Side-chain swaps in a minibinder against an Actinomycetes glutaredoxin family protein

Target, a glutaredoxin family protein from an Actinomycetes bacterium: MPEAASVVLYSRKSCGLCDAARATILAERRRVRFRFEEVLIDGDDELEHRHGLRVPVVEVNGVEAFEYVVDAALLRSLIG

Starting binder, 75 residues: SKSRKERFRERKRRLKKFLKRIFEKNYKKFRRVLKKNGVSEKEFEEIAKGLREPETIPDDKLLEYHDIVGLVLSQ

Backbone model:
Amino acid sequence: MPEAASVVLYSRKSCGLCDAARATILAERRRVRFRFEEVLIDGDDELEHRHGLRVPVVEVNGVEAFEYVVDAALLRSLIG
Amino acid sequence: SKSRKERFRERKRRLKKFLKRIFEKNYKKFRRVLKKNGVSEKEFEEIAKGLREPETIPDDKLLEYHDIVGLVLSQ
């Protein structure tokens, strides 16, 4: 049986772009079931090195799909 | 494989391109939201100059511009 899609948002505290990305992702949860996890990079040296200038970053099924802005139509297509 | 310096330069370039693109697409919203948040005309012109010419933004100011764009887009 196919597993539900998995969406991971890498974000930072006090981040307006991250808030906008979260809102778009949560709006899609009203339409289709998928797993969603938000990972804050604050205080984690490795995550800040990897994503600090790049947040928000969104992965779908382990593959990076968006940087800075989430396109709702593309997100919907990636989730199925 | 890219060096750490090359990766950092690439990340800066991508952020700068994004900031400029968003500003150009949303100029009126930037002016309205920043005015609402107490930004003077002189301050707005300084911000706008940086967003139009993002290569002039010092490295230690990039996150400030990220926050500005995020504020505007969240409104």
């Amino acid at each position: 049986m196919p597993e539900a899609a998995s969406v991971v948002l890498y974000s930072r505290k006090s981040c307006g772009l991250c808030d906008a990305a979260r809102a778009t992702i949560l709006a899609e949860r009203r339409r289709v079931r998928f797993r969603f996890e938000e990972v804050l990079i604050d205080g984690d040296d490795e995550l800040e090195h990897r994503h600090g200038l790049r947040v928000p970053v969104v992965e779908v099924n382990g593959v990076e799909a968006f940087e800075y802005v989430v396109d709702a139509a593309l997100l919907r297509s990636l989730i199925g | 494989s890219k060096s750490r310096k090359e990766r950092f330069r690439e990340r800066k370039r991508r952020l700068k391109k994004f900031l400029k693109r968003i500003f150009e697409k949303n100029y009126k919203k930037f002016r309205r939201v920043l005015k609402k948040n107490g930004v003077s005309e002189k301050e707005f012109e300084e911000i706008a100059k940086g967003l139009r010419e993002p290569e002039t933004i010092p490295d230690d100011k990039l996150l400030e511009y990220h926050d500005i764009v995020g504020l505007v887009l969240s409104q």

The binder faces the site with its first and third helices. On the target, the site includes helical Gly16, Leu17, His49, Leu53 and Arg54, loop residues Arg12, Val55, Tyr68 and Val69, and strand residue Glu67. All structures and binding outcomes here are computed predictions, not measurements. Every swap is made in the binder, and each trial is compared with the parent, the best design so far.

Trial 1 makes Gly70Ala in helix 3, where the glycine grazes target Gly16 and Leu17. For binding, the swap is predicted to be strongly detrimental. The variant has no reliable pose, suggesting that the helix lies too close to the target to admit even a methyl group.

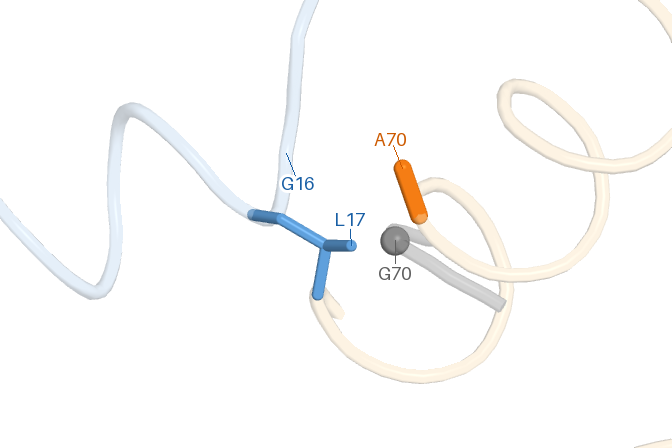
Gly70Ala by target Gly16 and Leu17, with the old side chain gray, the new one orange and target residues blue. Only one of the repeated predictions is pictured each time, with dashes for its possible hydrogen bonds; only those that persist from model to model count as bonds in the text.

Trial 2 combines Arg4Ile, His66Trp and Gly70His. Arg4, in helix 1, rests on target His49. His66, in helix 3, lies against target Leu17 and hydrogen-bonds to target Arg12 and the Val55 backbone. There is reason to expect much weaker binding. No convincing complex emerges, and crowding at position 70 could alone account for that.

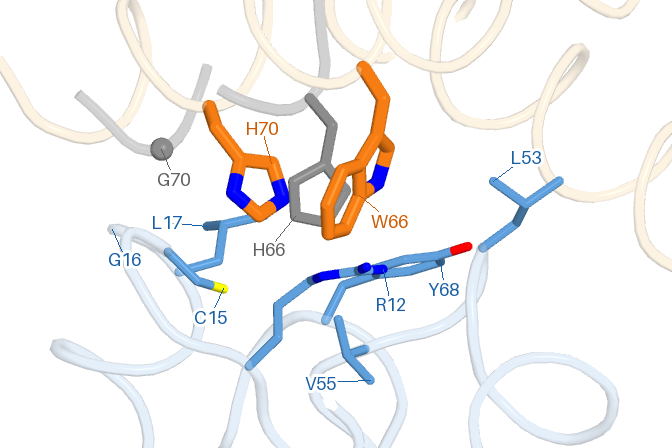
His66Trp and Gly70His near target Arg12, Gly16, Leu17 and Val55.

Trial 3 pairs Arg14Val and Phe18Gln in helix 1. Arg14 forms a salt bridge with target Glu67, and Phe18 packs against target Leu17, Tyr68 and Val69. The variant shows a large predicted loss of affinity. Val14 cannot form the bridge and Gln18 retains only Tyr68, although binder Ile22 now reaches target Val69. Losing either the charge pair or the aromatic cover could be responsible.

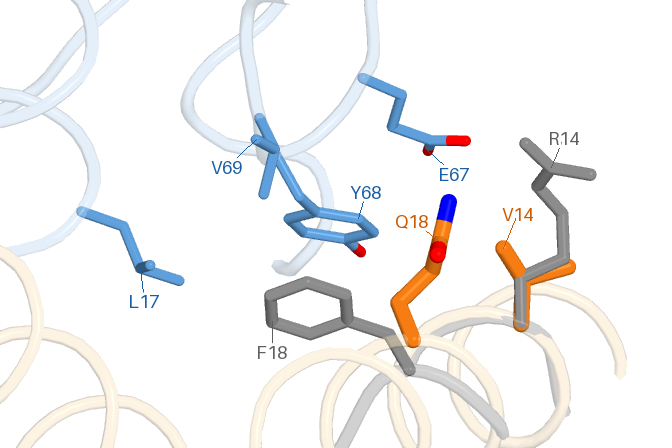
Phe18Gln and Arg14Val by target Leu17, Glu67, Tyr68 and Val69.

Trial 4 makes Glu53Asn, at a loop position with no lasting target contact, and His66Gln, at the hydrogen-bonding position of helix 3. For binding, the pair is predicted to be about neutral, and the parent stays. Gln66 reproduces the histidine's contacts with target Arg12, Leu17 and Val55, probably because its amide has similar reach and can both donate and accept hydrogen bonds. Elsewhere, gains such as a hydrogen bond from binder Arg7 to target His49 accompany losses such as the salt bridge from binder Asp67 to target Arg12.

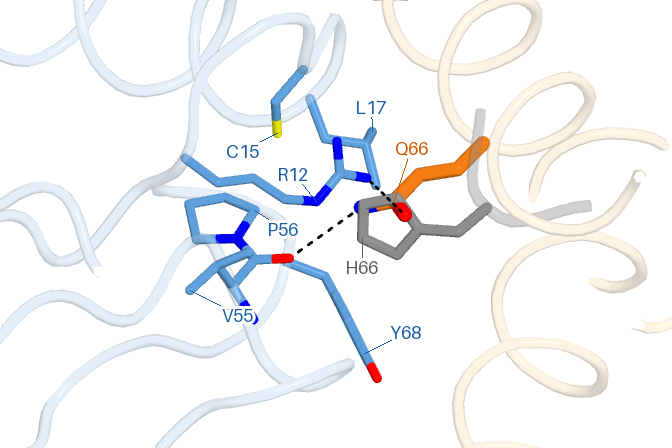
His66Gln among target Arg12, Leu17, Val55 and Tyr68.

Trial 5 combines Arg4Ile, Arg11Ala and His66Asn. Arg4 and His66 have the contacts already described, while Arg11, in helix 1, hydrogen-bonds to the target's His49 backbone and lies along its Arg50, Leu53 and Arg54. Binding is expected to be much weaker. The binder finds no dependable placement. Asparagine may be too short to bridge target Arg12 and Val55, but its effect is not isolated.

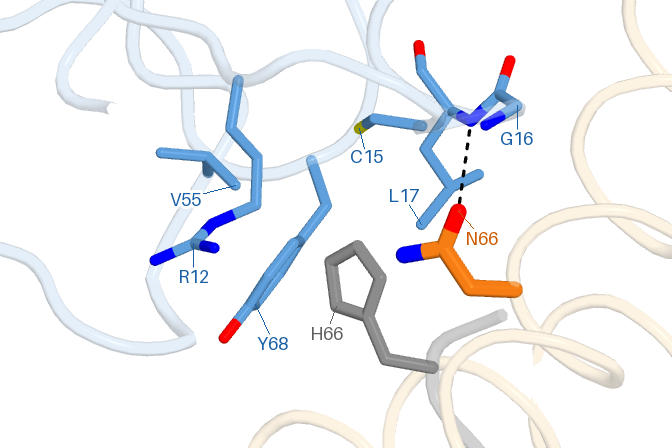
His66Asn near target Arg12, Leu17 and Val55.

Trial 6 makes Arg14Lys, at the salt bridge to target Glu67, and Val69Phe, at a helix 3 residue that only brushes target Leu17. Predicted affinity falls sharply, and no pose is well defined. Lysine keeps the charge, so the bulky ring is a plausible cause, though arginine's geometry may also matter.

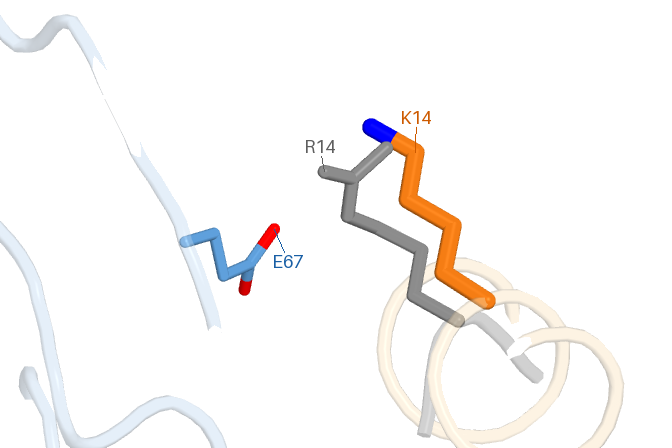
Arg14Lys beside target Glu67.

Trial 7 pairs Leu15Ile with Gly70Gln. Leu15, in helix 1, packs against target Tyr68, and Gly70 skims target Gly16 and Leu17. The pair is predicted to be highly detrimental to binding. The complex is again uncertain, consistent with a lack of room at position 70, which leaves the isoleucine's effect unknown.

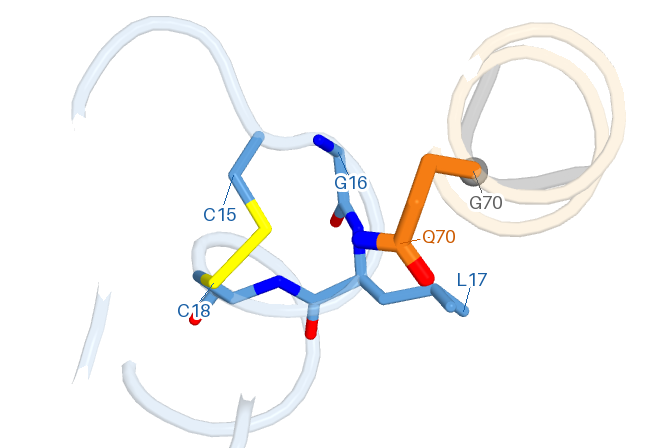
Gly70Gln laid onto the parent's pose, by target Cys15, Gly16, Leu17 and Cys18.

Trial 8 makes Phe18Tyr and Val69Trp, enlarging two residues that meet target Leu17, the first closely and the second lightly. There is reason to expect far weaker binding. No credible pose results. A large ring at binder position 69 may again obstruct docking, or the new hydroxyl may suit the nonpolar patch poorly.

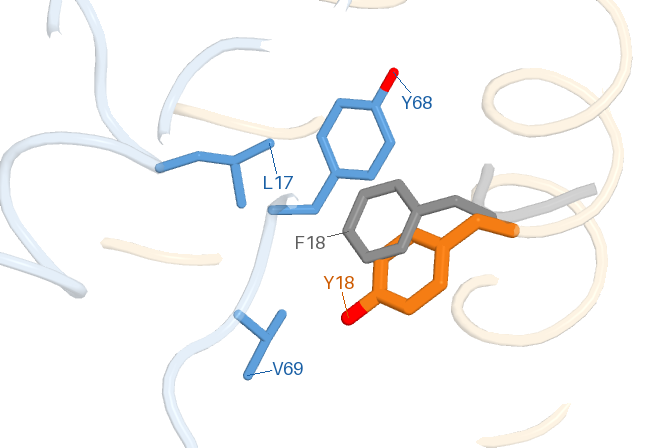
Phe18Tyr laid onto the parent's pose, by target Leu17, Tyr68 and Val69.

Trial 9 combines Arg4Trp, Arg14Phe and Gly70Arg, at positions facing target His49, Glu67 and the Gly16–Leu17 pair, respectively. The prediction is a large affinity loss. The binder has no settled position, perhaps because a long side chain replaces the glycine while the salt-bridging charge at position 14 disappears.

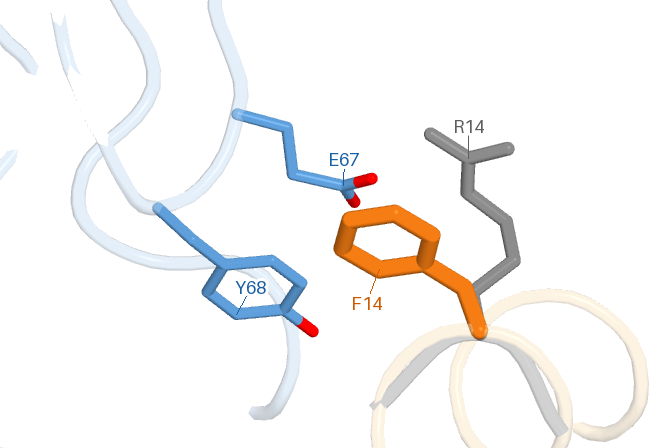
Arg14Phe laid onto the parent's pose, by target Glu67 and Tyr68.

Trial 10 makes Arg11Ala alone, removing the side chain that reaches the target's His49 backbone, Arg50, Leu53 and Arg54. For binding, the swap is predicted to be beneficial, and the variant becomes the parent. Ala11 touches only Leu53. Removing a positive charge beside two target arginines probably outweighs the lost hydrogen bond. In this parent, binder Arg14 sits near target Arg54, and binder Arg4 forms salt bridges with target Asp45 and Glu46. The result also suggests that the loss in trial 5 involved the other swaps.

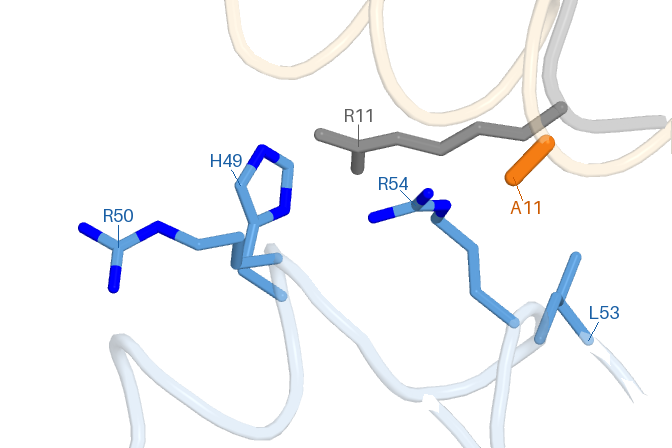
Arg11Ala by target His49, Arg50, Leu53 and Arg54.

Trial 11 pairs Arg4Asn with Arg14Met, replacing the arginines that bridge to target Asp45 and Glu46 and to target Glu67. Binding is expected to be much weaker. Asn4 keeps only the His49 contact, and Met14 scarcely reaches target Glu67 and Tyr68. The lost salt bridges likely cost more than is gained by removing a charge near target Arg54.

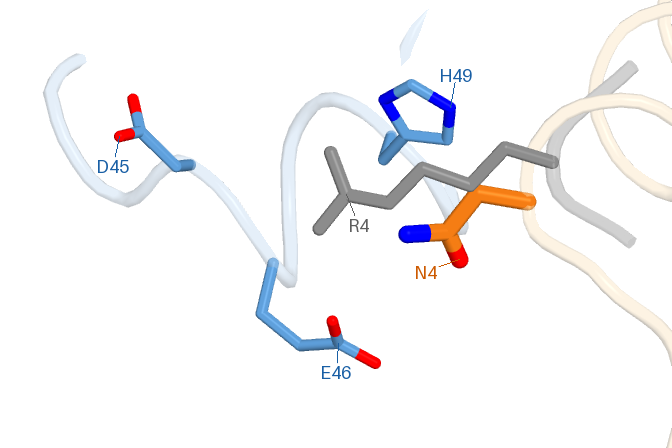
Arg4Asn by target Asp45, Glu46 and His49.

Trial 12 replaces the same salt-bridging arginines with Arg4His and Arg14Glu. The variant shows a predicted affinity loss. The bridges vanish and Glu14 sits near the like-charged target Glu67, yet the loss is smaller than in trial 11. A hydrogen bond from His4 to target His49 and new packing of binder Leu15 on target Leu53 may partly compensate.

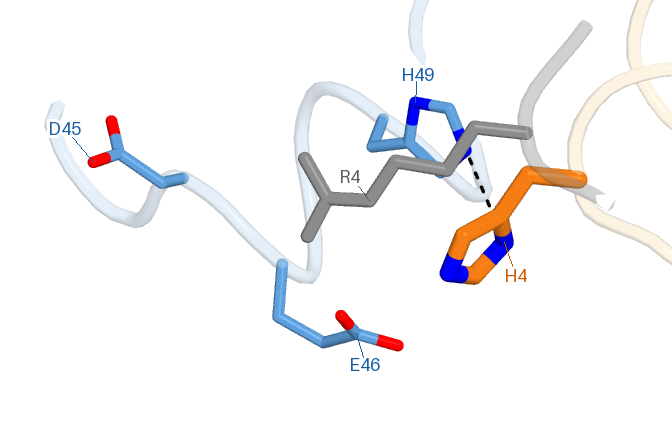
Arg4His by target Asp45, Glu46 and His49.

Trial 13 combines Arg4Tyr, Arg14Val and Phe18His, changing both arginines and the ring that covers target Leu17, Tyr68 and Val69. The set is predicted to be very detrimental to binding. Tyr4 keeps only target His49, Val14 makes glancing contacts, and His18 holds only Tyr68. As in trial 3, binder Ile22 meets target Val69, apparently without making up for the lost bridges and nonpolar cover.

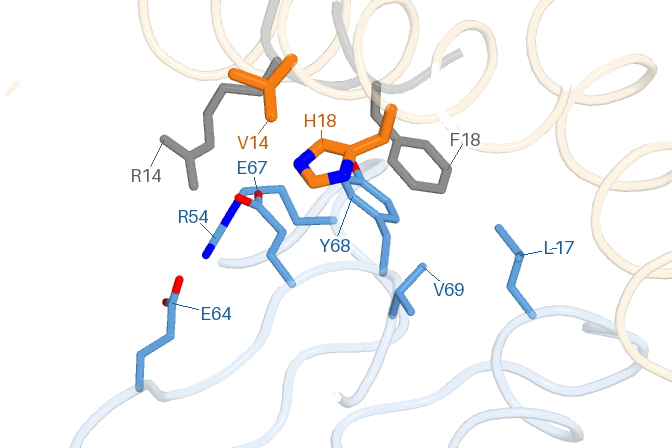
Phe18His and Arg14Val near target Leu17, Glu67, Tyr68 and Val69.

Trial 14 makes Ala11Val, Leu15Thr and Leu63Arg. Ala11 and helix 3's Leu63 both pack against target Leu53, and Leu15 against target Tyr68. There is reason to expect far weaker binding. Val11 makes only light contacts, and Thr15 trades packing for hydrogen bonds to Tyr68. Arg63 keeps Leu53 and hydrogen-bonds to the target's Lys13 backbone, but lies against target Arg12. Repulsion there and poorer nonpolar packing are both possible causes.

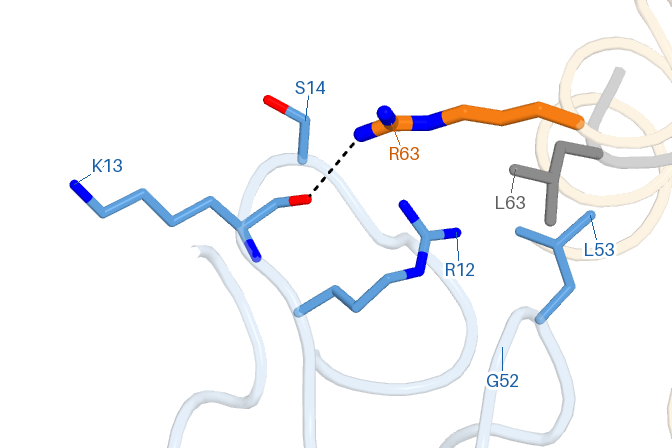
Leu63Arg near target Arg12, Lys13 and Leu53.

Trial 15 makes Lys12Arg in helix 1, where the lysine lightly touches target Leu53. Predicted affinity drops. The arginine makes the same faint contact, so the contacts do not explain the loss.

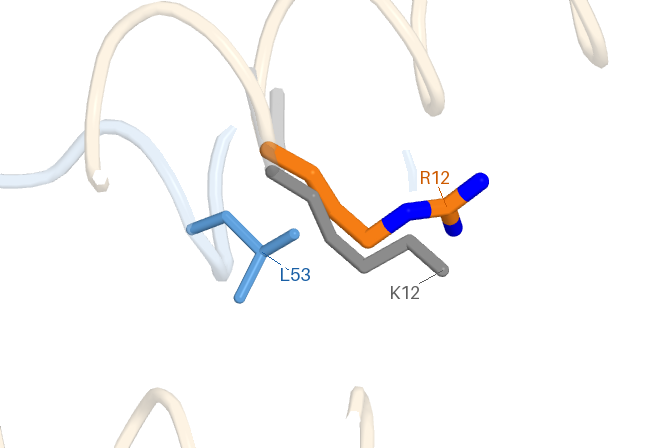
Lys12Arg beside target Leu53.

Trial 16 pairs Leu51Phe in helix 2 with Ser74Thr in helix 3, neither original residue having a persistent target contact. For binding, the pair is predicted to be beneficial, and both swaps enter the parent. Phe51 stays off the interface, while Thr74 grazes target Gly16 and Ala20. Binder Leu15 gains packing on target Leu53, and binder Val69 on target Leu17. The helices may be better seated, but neither swap can be credited alone.

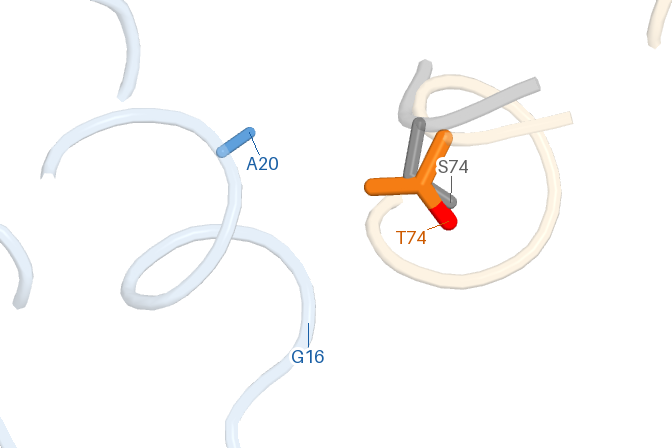
Ser74Thr by target Gly16 and Ala20.

Trial 17 combines Ile22Gln, Arg52Leu and Leu73Lys. Ile22 in helix 1 and Arg52 in helix 2 make no steady target contact, and Leu73 in helix 3 now only brushes target Leu17 and Val69. Binding is expected to be stronger, and all three swaps are kept. Lys73 packs against both target residues, plausibly using its long aliphatic stem while its charge stays in solvent. Gln22 and Leu52 remain off the interface, though they could contribute indirectly.

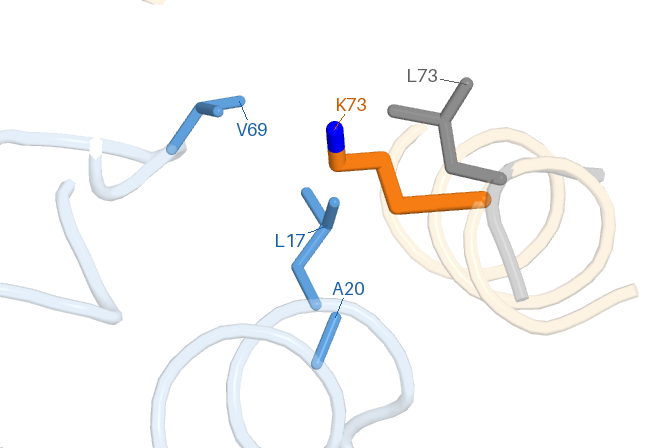
Leu73Lys by target Leu17, Ala20 and Val69.

This last variant is the best overall, carrying Arg11Ala, Ile22Gln, Leu51Phe, Arg52Leu, Leu73Lys and Ser74Thr. Its interface is confidently modelled, and its predicted binding is far better than the starting design's.

Final binder: SKSRKERFREAKRRLKKFLKRQFEKNYKKFRRVLKKNGVSEKEFEEIAKGFLEPETIPDDKLLEYHDIVGLVKTQ

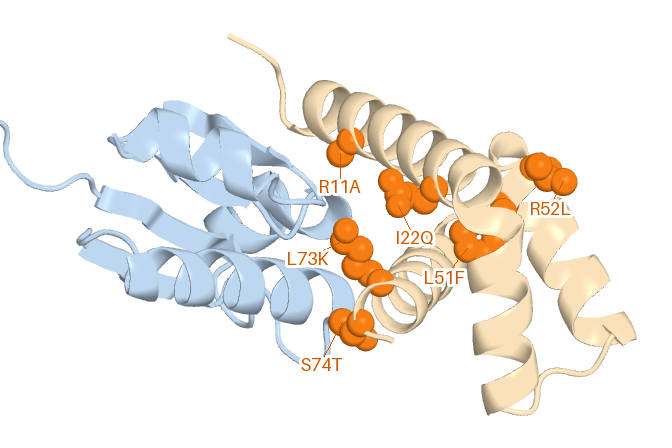
The final complex, with the target pale blue, the binder pale orange and side chains that differ from the start as orange spheres.

The predictions favor a binder that covers two nonpolar areas of this target. Binder Phe18, Leu15, Val69 and the stem of Lys73 cover the patch formed by target Leu17, Tyr68 and Val69, while binder Phe8, Ala11, Lys12 and Leu63 surround target Leu53. Around these, the favored polar contacts are binder Arg4 with target Asp45 and Glu46, binder Arg14 with target Glu67, and binder Asp67 with target Arg12. Binder position 66 suits histidine or glutamine, which hydrogen-bond to target Arg12 and the Val55 backbone.

The single swaps give the clearest guidance, favoring glycine at binder position 70, alanine over arginine at 11, and lysine over arginine at 12. Less certainly, since these changes come only in combination, the predictions disfavor large rings at binder positions 66 and 69, more polar residues at 15 and 18, a positive charge at 63, and loss of the arginines at 4 and 14.